Interviewer: The target is a TetR/AcrR family transcriptional regulator from an unclassified Paenibacillus.

Target sequence: MIIGTYGTKYDLFFSAIQLYIGDKIEAVVHLLSQPGSIKEAITMIFNESVRVLTDPKLSKECFIMNSAIEQVPHHHEIKVFISANTERLELAFYNALVRAQKEGELHSTESELLSIARFLNHARLSLTLTAKTAASPEVLKDVVRTTLSILD

Starting minibinder: MTFEELMFSPNFDEEKEEKLYELIKEYAEENDMSLDSVIRFAAAKLSQQKGISYEDAYKKVKEKVQ

Here is the predicted structure of the unmutated complex.
Amino acid sequence: MIIGTYGTKYDLFFSAIQLYIGDKIEAVVHLLSQPGSIKEAITMIFNESVRVLTDPKLSKECFIMNSAIEQVPHHHEIKVFISANTERLELAFYNALVRAQKEGELHSTESELLSIARFLNHARLSLTLTAKTAASPEVLKDVVRTTLSILD
Amino acid sequence: MTFEELMFSPNFDEEKEEKLYELIKEYAEENDMSLDSVIRFAAAKLSQQKGISYEDAYKKVKEKVQ
Repeated sequence: MIIGTYGTKYDLFFSAIQLYIGDKIEAVVHLLSQPGSIKEAITMIFNESVRVLTDPKLSKECFIMNSAIEQVPHHHEIKVFISANTERLELAFYNALVRAQKEGELHSTESELLSIARFLNHARLSLTLTAKTAASPEVLKDVVRTTLSILD
Repeated sequence: MTFEELMFSPNFDEEKEEKLYELIKEYAEENDMSLDSVIRFAAAKLSQQKGISYEDAYKKVKEKVQ
């Protein structure tokens, strides 16, 4: 690893943010855009969140996510990156919910779909905070179960 | 590695691909999902990682699960 100039620690940090967060969001967006049950896809997405948040071997990954969020007010590049990927994810949830409604998998009204997409995106991010304060896998799984019930 | 871990892994090589195939049936049973649904999830991952069409990925995964 080569560290070159002033601000090199920041550049390495931002690169780690882009790689880790970008790859995770891209995987979720891709999964949501493919054929299949949206309820099952969203279940898998949230199960993965719980796995990452409760595995002590993945504490570096949790640190990168938390650090990125904390730096949003301080670094325009990080703010732009996080905001753009949050919007991508919200749109991916929304499009998947529209497809699920059209296919008869969901019974939510059209006017509810964007709110549900925003809620799912919020719930995914808020699990990070819950993990920091509670740490119990049982608590996280309970929150996920209730979150997913919005799709019933 | 679990099925979910492989599905969301950024580093996807041939070893992880083979492990993913091995886990499809078990994951479907454990989560009360249809086998075809889990095949389609795996196909989504394969098409993303290898740059092949979803249809070609689906055929490959289905063949491997037999």

Designer: All structures and effects discussed here come from computation, not from experiment.

Interviewer: What does M33K in the binder do to the strength of the complex?

Designer: It is predicted to weaken it greatly. M33, in a binder loop, rests against target E40. Lysine could in principle pair with that glutamate, but the mutant has no reliable pose, suggesting that nonpolar packing matters more here.

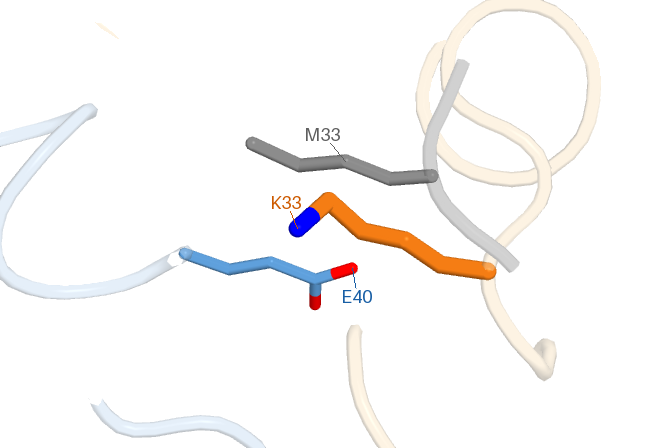
M33K beside target E40, with the old side chain gray, the new one orange and target residues blue. These views use one predicted model apiece and draw its polar contacts as dashes; the text follows the consensus of the predictions, so the two can differ.

Interviewer: Would swapping the running best for the E4R mutant improve our hit?

Designer: No, a large predicted setback. E4, in the binder's first helix, hydrogen-bonds to target N47 and lies against it. With arginine the placement becomes uncertain, perhaps because a longer, positive side chain cannot reproduce that fit.

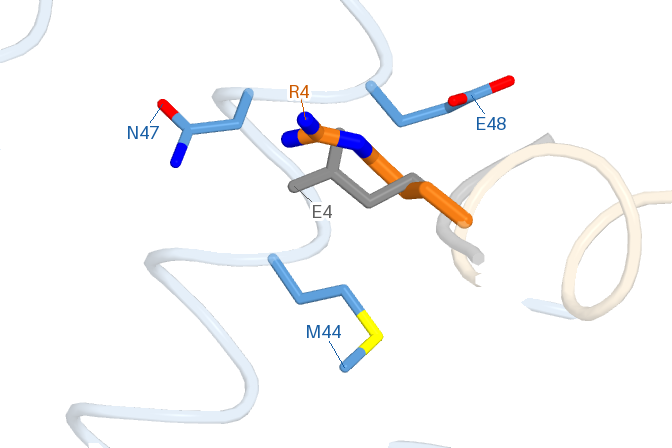
E4R with target M44, N47 and E48.

Interviewer: Your verdict on F8Y: a help, a hindrance or neither for binding?

Designer: A major hindrance, as modelled. F8, also in the first helix, nestles among target A27, V28, M44, I45 and E48. The mutant has no dependable pose, and the likely cost is burying a hydroxyl in a mostly hydrophobic patch.

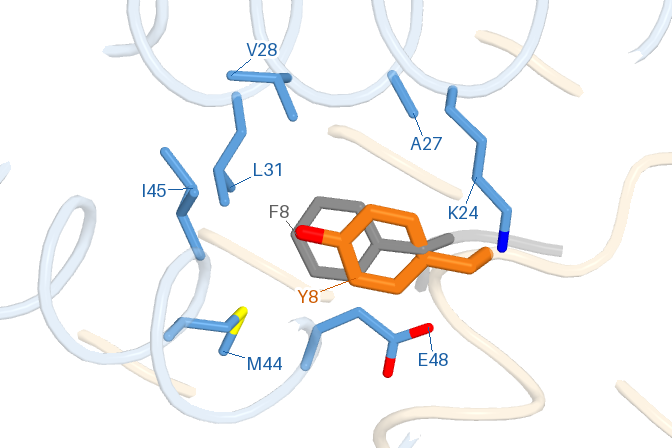
F8Y among target K24, A27, V28, L31, M44, I45 and E48.

Interviewer: How does F41M affect the strength of the complex?

Designer: It weakens it in the prediction. From the binder's third helix, F41 touches target L31, E40, A41 and M44. Methionine leaves the docking uncertain. Although hydrophobic, its flexible chain probably covers that surface less well than a flat ring.

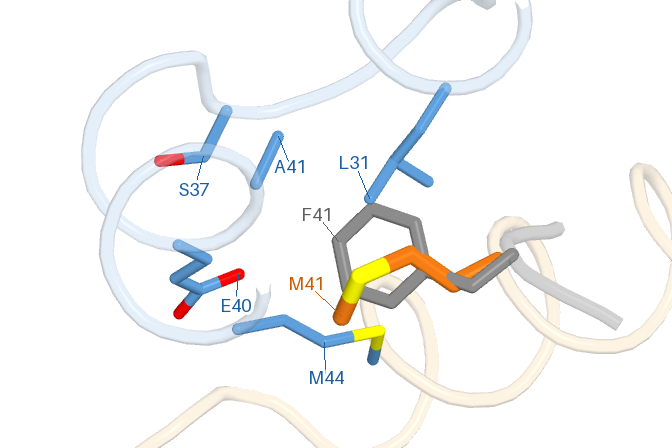
F41M with target L31, S37, E40, A41 and M44.

Interviewer: Would Y58F improve on the running best?

Designer: No, it is a lateral change in predicted binding. Position 58, in the binder's fourth helix, has no consistent target contact with either ring. Binder E4 gains a contact with target E48, to no evident benefit, so Y58 stays.

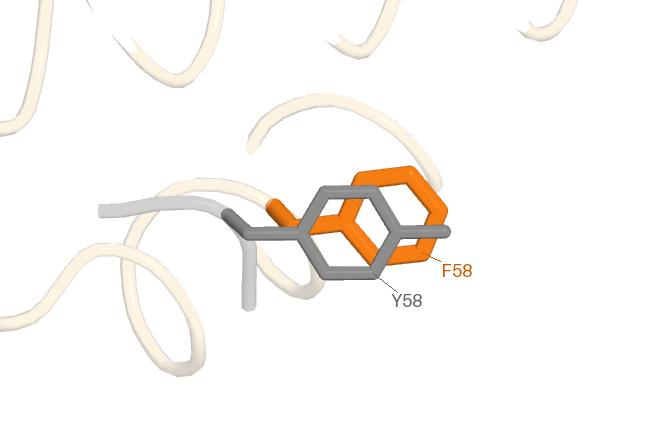
Y58F, with no target residue close enough to be drawn.

Interviewer: Is A44F a help, a hindrance or neither?

Designer: A predicted hindrance. Binder A44, in the third helix, touches target Q34, and its backbone hydrogen-bonds to target H30. Phenylalanine yields no trustworthy arrangement, possibly because the helix lies too close to the target to admit a ring.

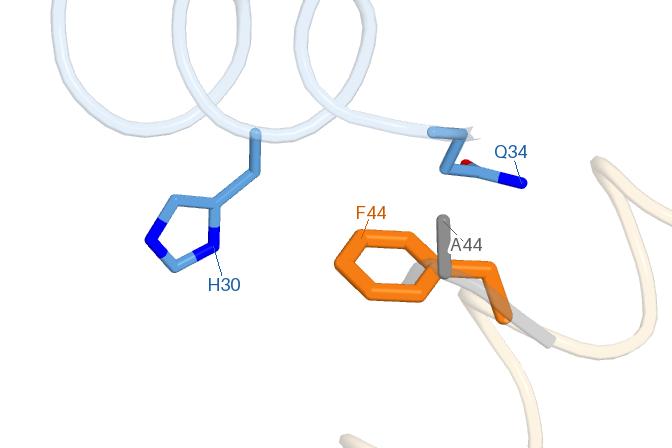
A44F beside target H30 and Q34.

Interviewer: What does F8D do to the complex?

Designer: It sharply weakens the computed binding. The ring that lies against target V28, M44 and I45 gives way to a short, charged group, and no convincing pose emerges. Aspartate presumably leaves the patch unfilled and may repel target E48.

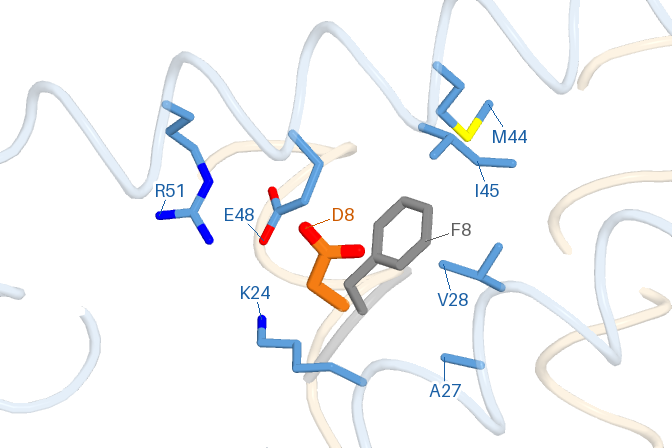
F8D laid onto the earlier design's pose, with target residues including V28, M44, I45 and E48.

Interviewer: Would moving to F41L improve our hit?

Designer: No, the prediction is a setback. The mutant cannot be placed with confidence, whereas binder F41 spans target L31, E40, A41 and M44. As with methionine, being hydrophobic seems insufficient without the ring's breadth.

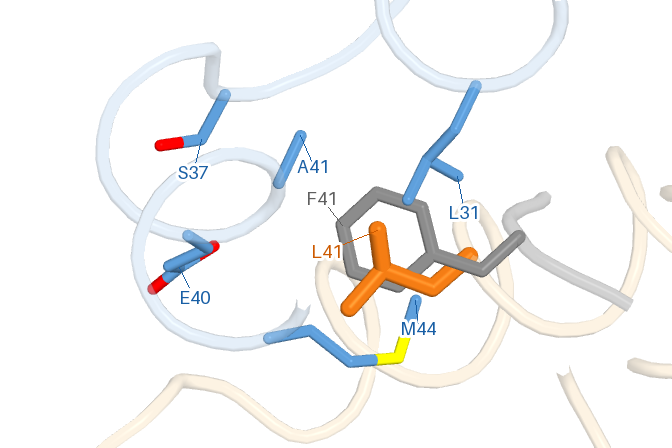
F41L with target L31, S37, E40, A41 and M44.

Interviewer: What is your verdict on A44L?

Designer: A severe hindrance to predicted binding. Alanine's close approach to target H30 and Q34 gives way to an uncertain pose. Crowding is again plausible, though size alone does not explain why leucine fares worse than phenylalanine.

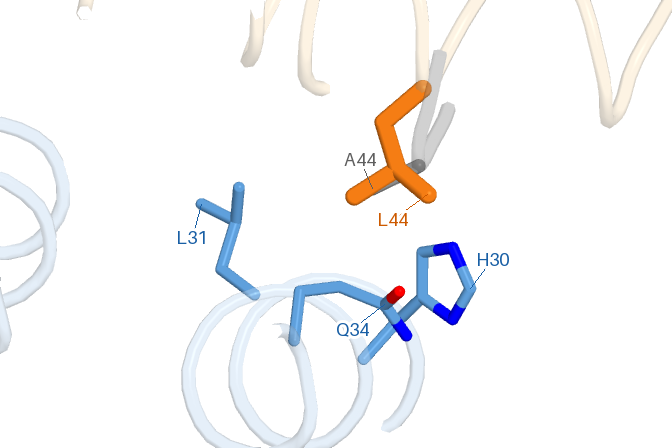
A44L near target H30, L31 and Q34.

Interviewer: What does S47H do to the strength of the complex?

Designer: It is predicted to strengthen it greatly. Binder S47, in the third helix, hydrogen-bonds to target H30, while histidine packs against that residue instead. A ring may offer H30 a broader surface than a small hydroxyl does. The S47H mutant becomes the running best.

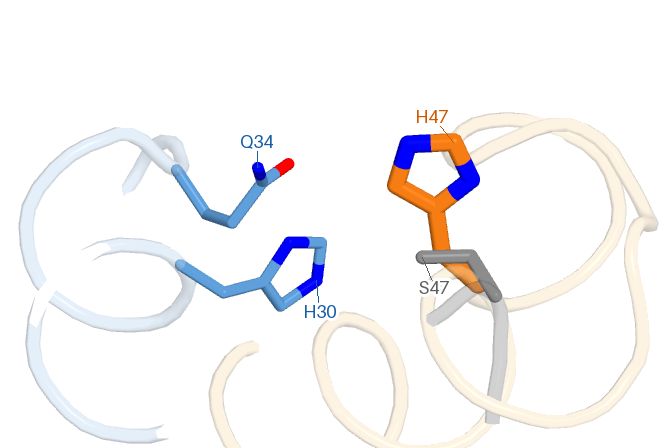
S47H beside target H30 and Q34.

Interviewer: Would adding F41K to that design improve it?

Designer: No, a large setback in the model. The ring's contacts with target L31, E40, A41 and M44 have no reliable counterpart in the mutant. Lysine probably both loses the aromatic fit and brings a charge onto a largely nonpolar surface.

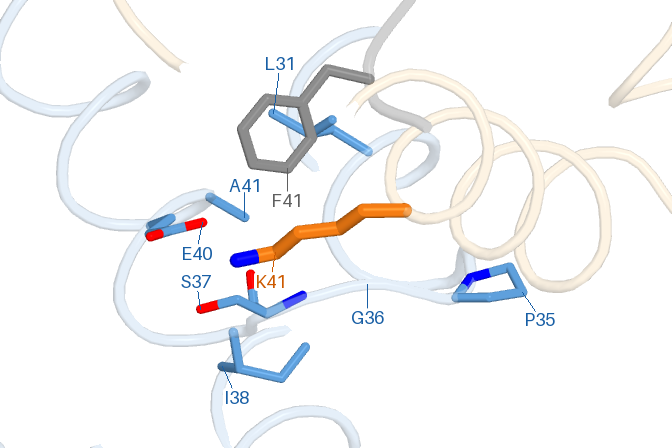
F41K laid onto the earlier design's pose, with target residues including L31, E40 and A41.

Interviewer: Does E4F help, hinder or do neither?

Designer: It badly hinders predicted binding. Phenylalanine cannot make the glutamate's hydrogen bond to target N47, and the pose becomes doubtful. Together with E4R, this suggests that the position needs a suitably sized hydrogen-bond acceptor.

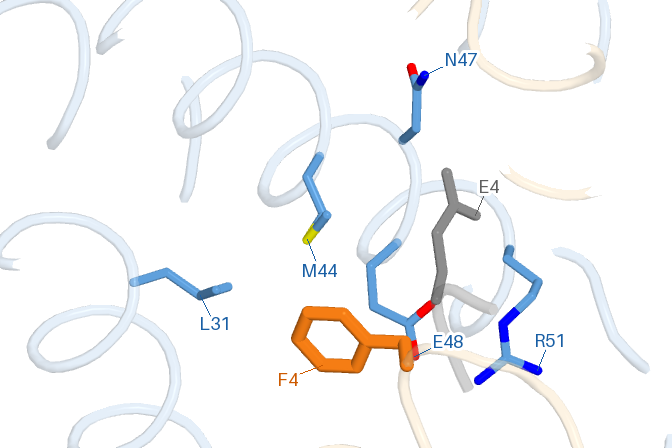
E4F with target L31, M44, N47, E48 and R51.

Interviewer: How does M33F change the strength of the complex?

Designer: It strengthens it, by the prediction. In the running best, binder M33 touches target E40 and T43, and phenylalanine keeps both. Elsewhere, binder F8 reaches target L31 and binder R40 meets target P35 and G36, while binder N31 loses a hydrogen bond to target N47. The stiffer side chain may seat the binder better overall. The running best is now S47H+M33F.

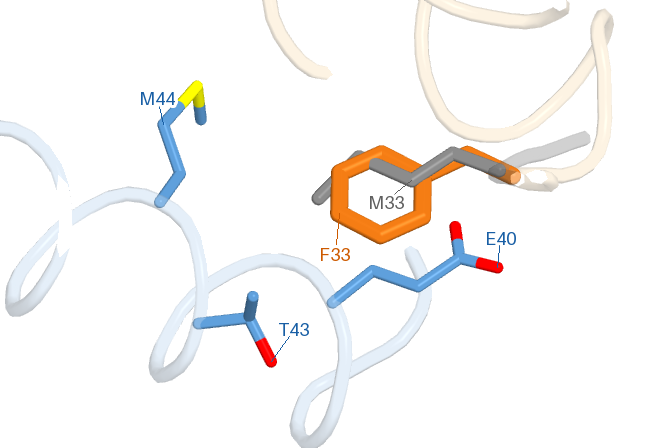
M33F with target E40, T43 and M44.

Interviewer: Would swapping the running best for its A44G mutant be an improvement?

Designer: Yes, a predicted improvement. Glycine keeps the backbone hydrogen bond to target H30 and gives up the contact with Q34. Binder P10 gains contact with target D23, and binder F33 with target M44, while binder E4 and H47 lose their packing against target M44 and H30, respectively. Removing the methyl may let the helix settle, which fits the trouble with larger residues here. A44G is carried forward with the other two replacements.

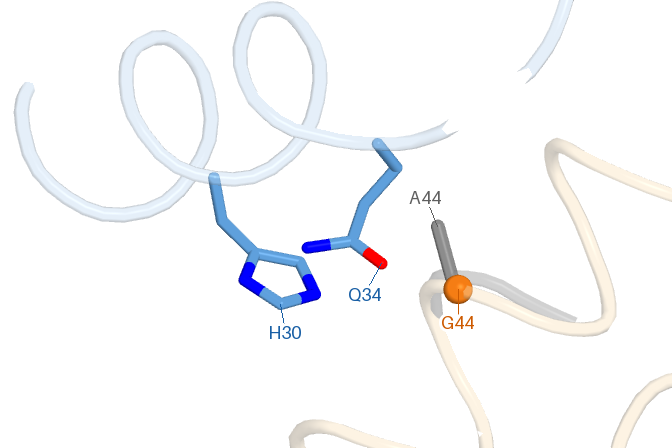
A44G beside target H30 and Q34.

Interviewer: How do you judge R40I: help, hindrance or neither?

Designer: A hindrance, as computed. Binder R40, in the third helix, lies along target loop residues P35 and G36, but isoleucine reaches only P35. Hydrogen bonds also disappear between the binder's S34 backbone and target E40, and between binder S37 and the backbone of target S37. Binder F33 loses target M44 too. Arginine's reach may steady this whole region, and it stays.

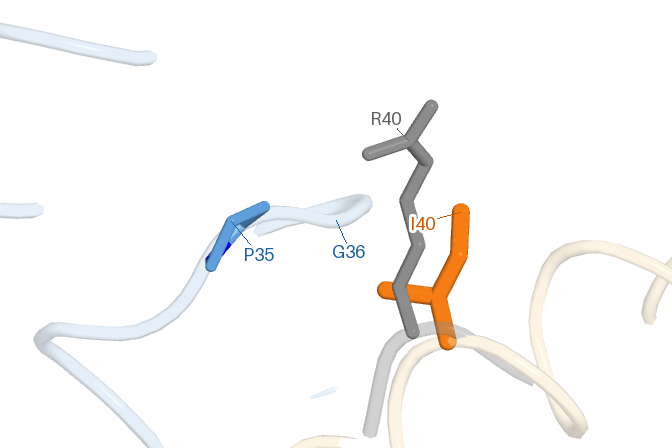
R40I beside target P35 and G36.

Interviewer: What does K50N do to the strength of the complex?

Designer: Nothing notable is predicted. Neither lysine nor asparagine at this third-helix position makes lasting contact with the target, which probably explains why removing the charge matters so little. The running best keeps K50.

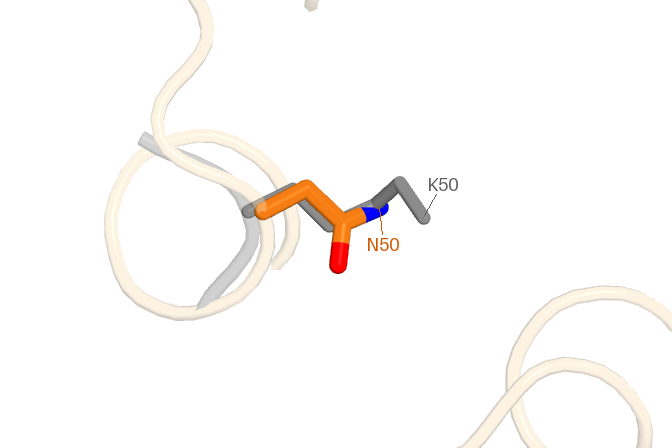
K50N, with no target residue near enough to be drawn.

Interviewer: Would the Y27F mutant improve our hit?

Designer: No, the model makes it a lateral move. Either ring, in the binder's second helix, rests on target M44, so the hydroxyl looks dispensable. Binder E4 gains contact with target M44 and no longer sits near the like charge of target E48, while binder F8 loses target A27. These shifts may offset each other, and Y27 stays.

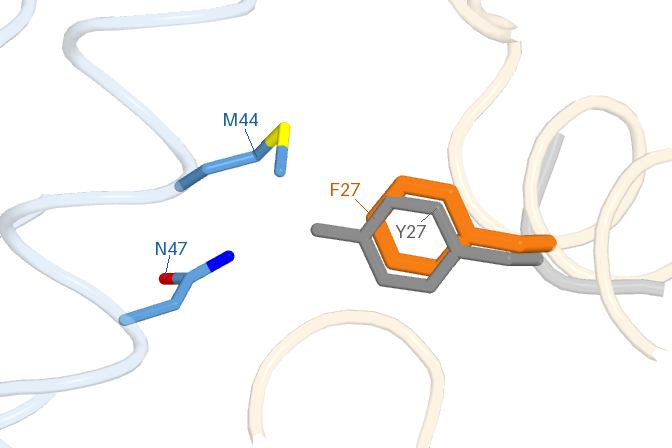
Y27F near target M44 and N47.

Interviewer: Which design is best overall?

Designer: M33F+A44G+S47H, which has a confidently modelled interface and is predicted to bind far better than the start.

Its sequence: MTFEELMFSPNFDEEKEEKLYELIKEYAEENDFSLDSVIRFAAGKLHQQKGISYEDAYKKVKEKVQ

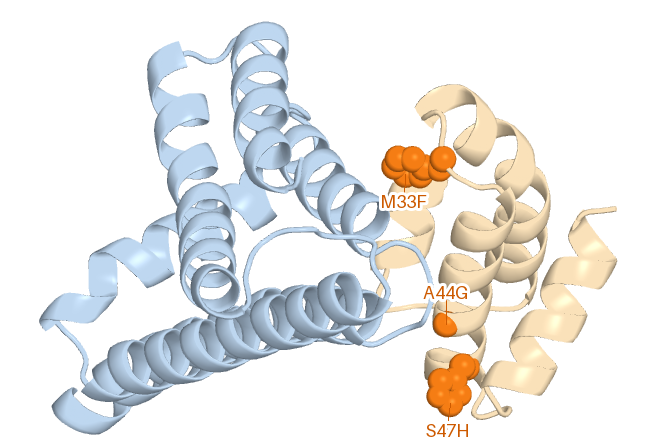
The whole final complex, with the target pale blue, the binder pale orange and the replacements M33F+A44G+S47H marked as orange spheres.

Interviewer: What does this target want from a binder?

Designer: The predictions favor a hydrophobic core around target M44, made of binder F3, M7, F8, Y27, F33 and F41. Phenylalanine is preferred at binder positions 8, 33 and 41 over every alternative tried, while position 27 accepts tyrosine or phenylalanine.

Near target H30, they favor glycine at binder position 44, with its backbone hydrogen bond, and histidine at 47. That histidine brings the largest single gain, yet its packing against H30 is absent from the final model, so the contacts leave its role there unexplained.

Around the core, they favor binder E4 hydrogen-bonding to target N47 and the long binder R40 lying along target P35 and G36. The model also has a salt bridge from binder E5 to target R51 and hydrogen bonds from binder S34 and S37 to target E40, though no mutant tests those positions directly.

On the binder, the predictions argue against a hydroxyl or an acid at 8, lysine at 33 or 41, methionine or leucine at 41, bulk at 44, isoleucine at 40, and arginine or phenylalanine at 4. The replacements at 50 and 58, which have no steady hold on the target, offer no notable gain in predicted binding.